A binder at this site on bacterial 8-oxo-dGTP diphosphatase had to satisfy two kinds of chemistry at once: a patch of tyrosines and valines, and a neighboring stretch of charged side chains and backbone polar groups that are costly to bury without partners. The binder here was a nanobody. All structures and changes in binding came from calculation, not experiment.

Target sequence: MNEHPHYLVAAGLIWRTDGQVLISRRLDSSAHAGCWELPGGKVEEGETVSQALVREIQEELAVVIEAGTEFNRVTHDYGSYTVTLVGLHARFIGGEPQALGVAEWRWIDPAEMLTFTFPPANTRLFEAKWNEQPQ

Starting nanobody: DVQLVESGGGLVQAGGSLGLSCAASGTTASSYDMGWYRQAPGKQREMVATSESSGKINYADSAKGRFTISRDNAKNTVYLQMNSLKPEDTAVYYCNYIDWSGSDEANEYWGQGTQVTVSS

Folding the sequences together gives this model.
């Protein structure tokens, strides 16, 4: 019996003080072309989920954030690996977003969130209560 | 698109050794993992060894102590040195490439596979 690798992935719901949230469009790669996602990435060895989120956002978007509480997590088996995607609230601290590791970025009104197309795991994150801005 | 070119498979006697290599081309991701999986007839594909961009290496229990994965980042190439081969190691060995440029499903690519046959 063999075990496939399991990865932990952080996704950030990043709130600006005016109540808008930051979303990004995935780099143009195959099956998810045109899909948006909550920005984030893989949690590396030696990191907490919060630390990984802060690092990934800085690398991909040049934005400084303060990670907050978890609002949901989902586990998905992609056959050759499994992923636990952890959704965290976060507060925007500063920086002008730049598309360094994403195809595009956008500040949006959270009321518009579900008018964008997300991949399935991101979509499942929104099944929990997500749309109340934390303090 | 990423393309993977595998080499090194073949027929070998039990107790022997083989080295596999897999070169990735067309990668634009700044961070990616590579690895080796295998599939024997009538079985599901299983992980053998992975080499993460961070330097973390994972081995299946069946490979520990006998197989060594290594990586040359300058050539985008991963290697699998297989020693003390047994008939149960007979399988098609597949190169795997996975990049993590997002917060959802990874971008995953597979080679066409190379046959390894270990005779008793």

Residues were numbered sequentially along each chain, not by an antibody scheme. In the starting model, CDR3 supplied most of the interface, with I98 and W100 on the hydrophobic patch and S103, D104 and E105 among the polar groups. Outside that loop, the binder's D33 and E52 formed salt bridges with target K42, and its framework residues Y37 and W110 rested against target S80. Each mutant was made from the best design at that point, the parent sequence.

G102N, in the middle of CDR3, lowered predicted affinity. The glycine had only grazed target V9, R26, E37, G40 and G41. Asparagine found a hydrogen bond to the backbone of target G101, but its neighbors paid for it: S103 lost contacts with target A11 and N122, and D104 lost its bond to target Y78. Making room for a side chain apparently disturbed the loop.

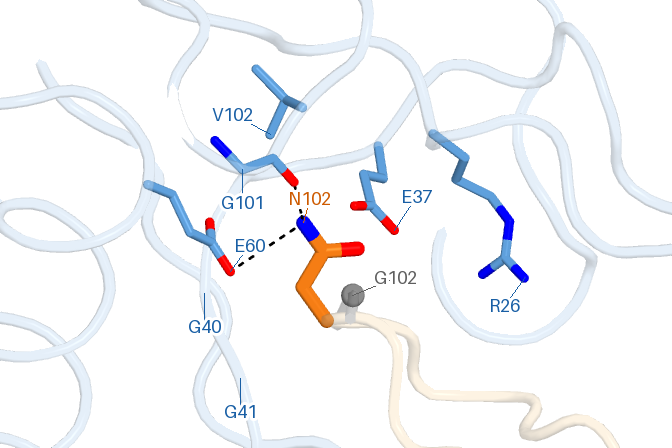
G102N near target R26, E37 and G101, with the old residue in gray, the new one in orange and target residues in blue. These views use one predicted model apiece and draw its polar contacts as dashes; the text goes by what most predictions agree on, which may be fewer bonds.

The double replacement I98V/N107L was strongly disfavored by the calculation. In the parent sequence, I98 lay against target Y81 and N107 brushed target S29 and S30. The mutant could not be placed reliably on the target, so there were no new contacts to interpret, and neither replacement could be blamed alone.

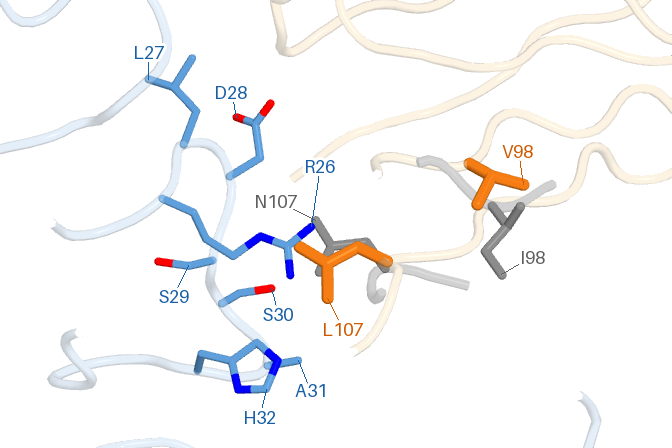
I98V/N107L, shown with the target loop from R26 to H32.

With S103T, predicted binding was stronger. Serine had sat against target A11 and G40 and hydrogen-bonded to the backbone of target L38, while its own backbone bonded to target E37 and N122. Threonine preserved all this, added side-chain bonds to E37 and N122, and reached target V9 and P39. Its extra methyl group probably filled a small hollow while orienting the hydroxyl. T103 entered the parent sequence.

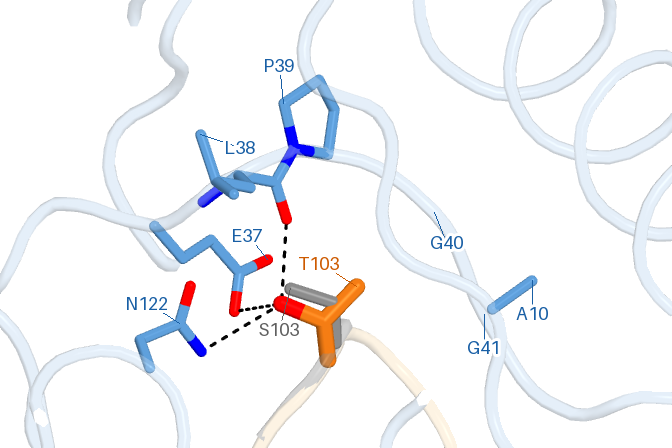
S103T among target E37, L38, P39, G40 and N122.

Predicted affinity was much lower for S101P/N107T. Position 101 made only glancing contact as either serine or proline. N107, which in this parent sequence lay against target S30 and bonded to the backbone of target A31, gave way to a threonine that scarcely reached A31. The binder's D104 also traded its hold on target Y78 and A121 for H32. Either the proline's rigidity or the missing amide could have been responsible.

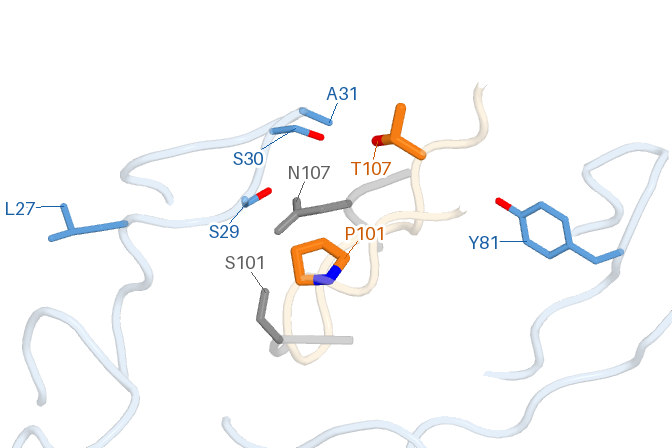
S101P/N107T beside target L27, S30 and A31.

W100D made predicted binding far weaker. Tryptophan had spread across target Y7, V9, K42, Y81 and V83, and with aspartate no trustworthy complex emerged. A small carboxylate presumably could not stand in for that broad nonpolar surface, even with a lysine nearby.

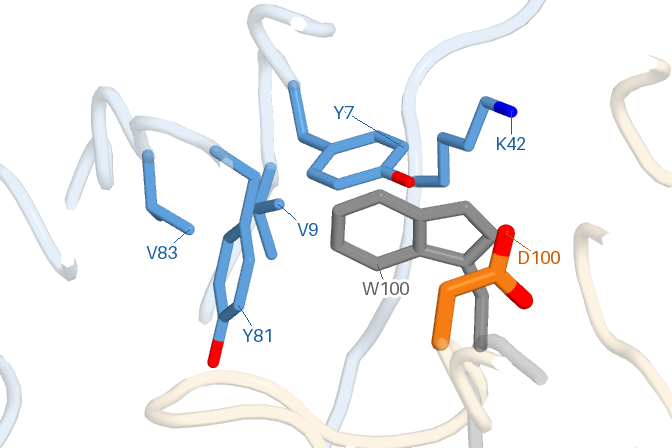
W100D with target Y7, V9, K42, Y81 and V83.

The calculation disfavored D104G. Aspartate had nestled against target P119 and A121 at the start of a helix, bonding to the backbone of A121 and N122 and to the side chains of target Y78 and N122. A carboxylate suits the free amide groups at such a helix end. Glycine offered only a backbone bond to target E37, which seemed poor compensation.

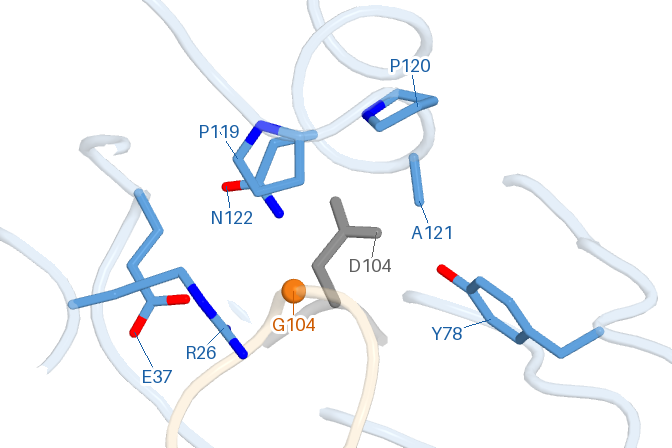
D104G near target E37, Y78, A121 and N122.

E105P gave lower predicted affinity. Glutamate had bonded to target H32 through its side chain and to target R26 and Y78 through its backbone. Proline lay against target Y78 and V83 and made a backbone bond to target Y81, but the original bonds disappeared, as did the one from the backbone of T103 to target N122. The new contacts apparently did not repay those losses.

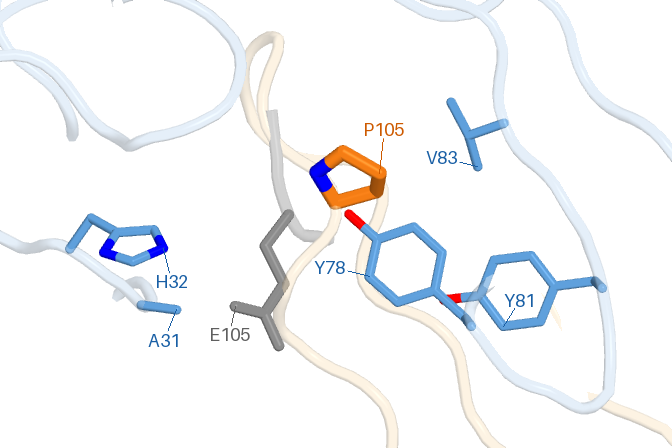
E105P with target H32, Y78, Y81 and V83.

For N107F, predicted binding was much weaker. The ring leaned on target R26, abandoning the asparagine's contact with target S30 and its bond to the backbone of A31, while binder E105 also came away from A31. This target loop seemed to prefer a compact polar partner to an aromatic one.

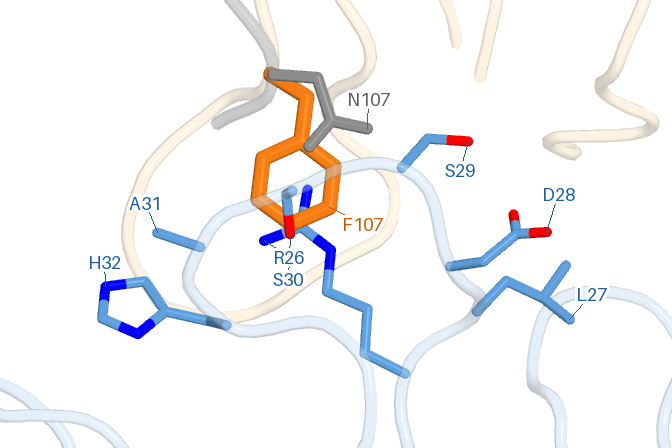
N107F alongside target R26, S30 and A31.

D104M reduced predicted affinity. Methionine found nonpolar company in target V83, L85 and A121, but made none of the aspartate's hydrogen bonds, and binder E105 and A106 lost their backbone bonds to target Y78 and Y81. Taken with the glycine mutant, this suggested that position 104 needed polar bonding more than bulk.

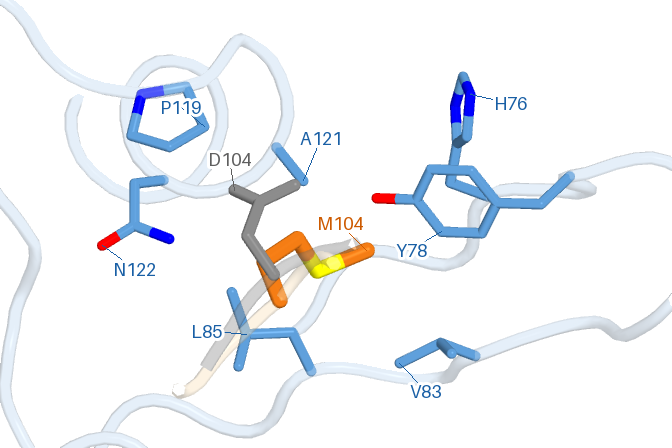
D104M among target Y78, V83, L85, A121 and N122.

G102L was heavily disfavored by the calculation. Where glycine had fitted close to target R26, E37 and G40, leucine yielded no dependable binding geometry. As with asparagine, a shortage of room was the likely cause, though there were no contacts to confirm it.

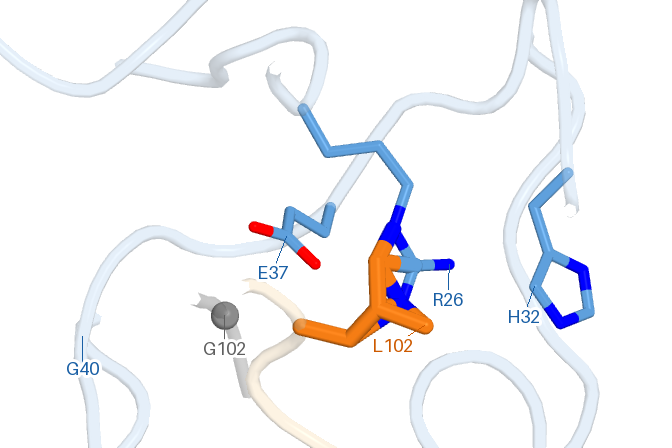
G102L near target R26, H32, E37 and G40.

S101D raised predicted affinity. Serine had made little use of its surroundings, whereas aspartate formed a salt bridge with target R26, a hydrogen bond with S30 and a contact with L27. Pairing with the arginine plausibly drove the gain, although contacts shifted elsewhere too: binder D33 gained a bond to target Y7, and T103 lost its side-chain bond to target E37. D101 joined T103 in the parent sequence.

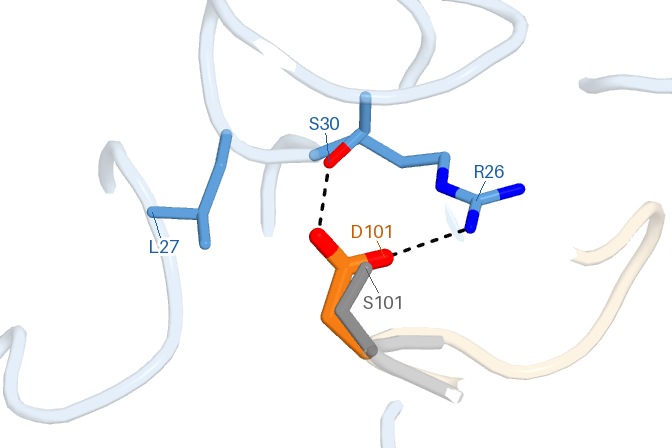
S101D with target R26, L27 and S30.

Predicted binding weakened sharply with E108P. Glutamate had bonded to target S80 and rested on Y81. Proline touched target Y78 and Y81 but lacked that bond, and the nanobody shifted on the target, breaking the bond from framework Y37 to the backbone of target S80. A new salt bridge between D104 and target R26 was evidently insufficient. The lost side chain and the constrained backbone may both have contributed.

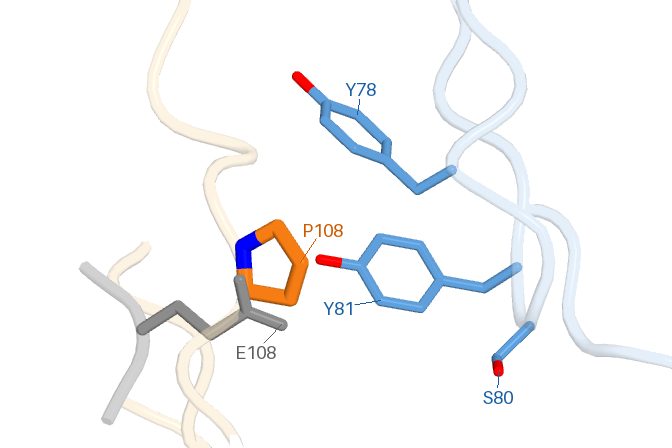
E108P beside target Y78, S80 and Y81.

The pair I98L/W100F was favored by the calculation. Leucine kept the isoleucine's contact with target Y81 and extended to Y7, while phenylalanine covered the same target residues as tryptophan. Binder E52 also came against target Y7, and T103 recovered its bond to target E37, though D101 left target L27. The two side chains may have fitted the hydrophobic patch better together, but their contributions could not be separated. Both were carried forward.

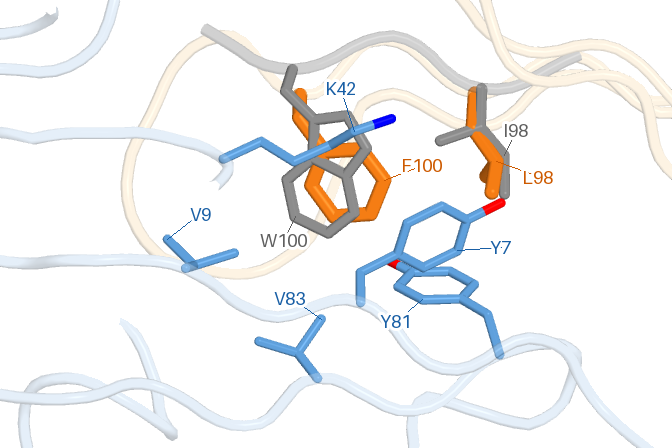
I98L/W100F with target Y7, V9, K42, Y81 and V83.

When E105P was made in this updated parent sequence, predicted affinity was far lower. Proline now retained the backbone bond to target R26 and lay against target H32, Y78 and P119. However, the hydrogen bonds to H32 and Y78 vanished again, along with the backbone bond from T103 to target N122, and F100 lost target V83. The recurring losses suggested that proline, with neither a carboxylate nor a backbone NH, could not sustain this network.

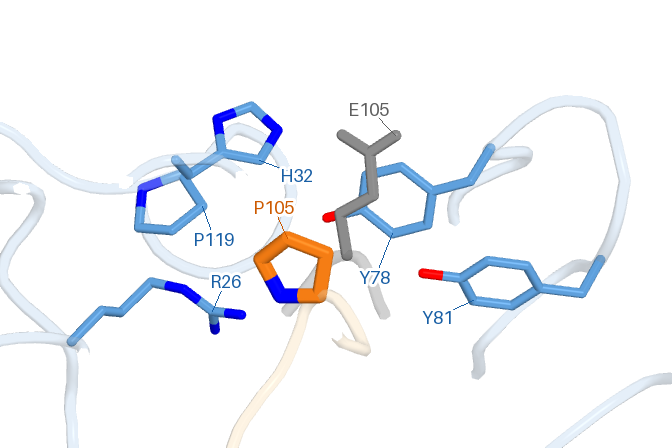
E105P among target R26, H32, Y78 and P119.

A106H led to much weaker predicted binding. Alanine had sat against target Y81 and bonded to it through the backbone, whereas histidine lay on target Y78 instead. Binder F100 also lost Y81, and Y37 lost its bond to target S80. The larger side chain probably pried the binder away from this tyrosine-bearing loop.

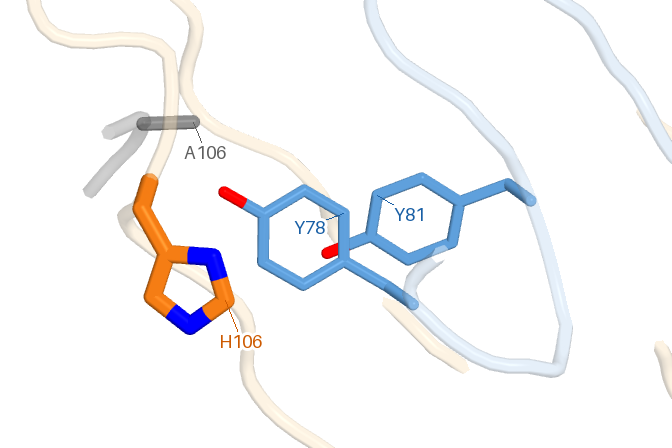
A106H next to target Y78 and Y81.

The best design overall carried I98L/W100F/S101D/S103T. Its predicted binding was far stronger than that of the starting nanobody, and its interface was modelled with confidence.

Final sequence: DVQLVESGGGLVQAGGSLGLSCAASGTTASSYDMGWYRQAPGKQREMVATSESSGKINYADSAKGRFTISRDNAKNTVYLQMNSLKPEDTAVYYCNYLDFDGTDEANEYWGQGTQVTVSS

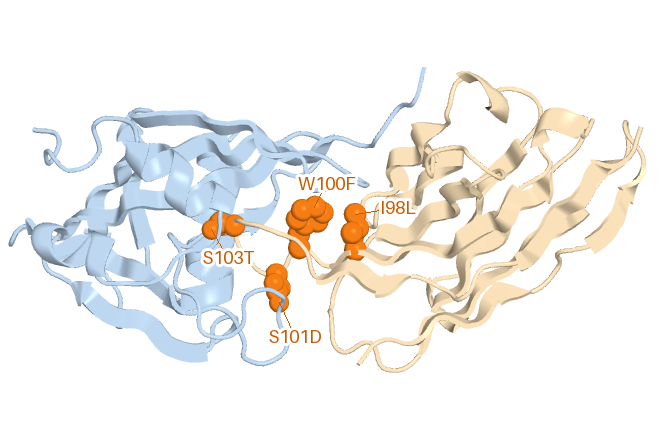
The whole final complex, with the target in pale blue, the binder in pale orange and side chains that differ from the start as orange spheres.

For this target, the predictions favored a CDR3 that matched each part of the site in kind. The patch around target Y7 and Y81 suited an aliphatic residue at binder position 98 and an aromatic one at 100, with leucine and phenylalanine the best pair tried. The polar region suited aspartate at 101 opposite target R26, threonine at 103 against target E37 to G40, aspartate at 104 by target A121 and N122, and glutamate at 105 beside target H32. Binder N107 and E108 held the target loops at A31 and S80, while D33, E52, Y37 and W110 supplied supporting contacts that were never varied. The calculations argued against enlarging G102 or A106, putting a small charged residue at 100, introducing proline at 105 or 108, and exchanging the hydrogen bonds of D104 or N107 for hydrophobic bulk.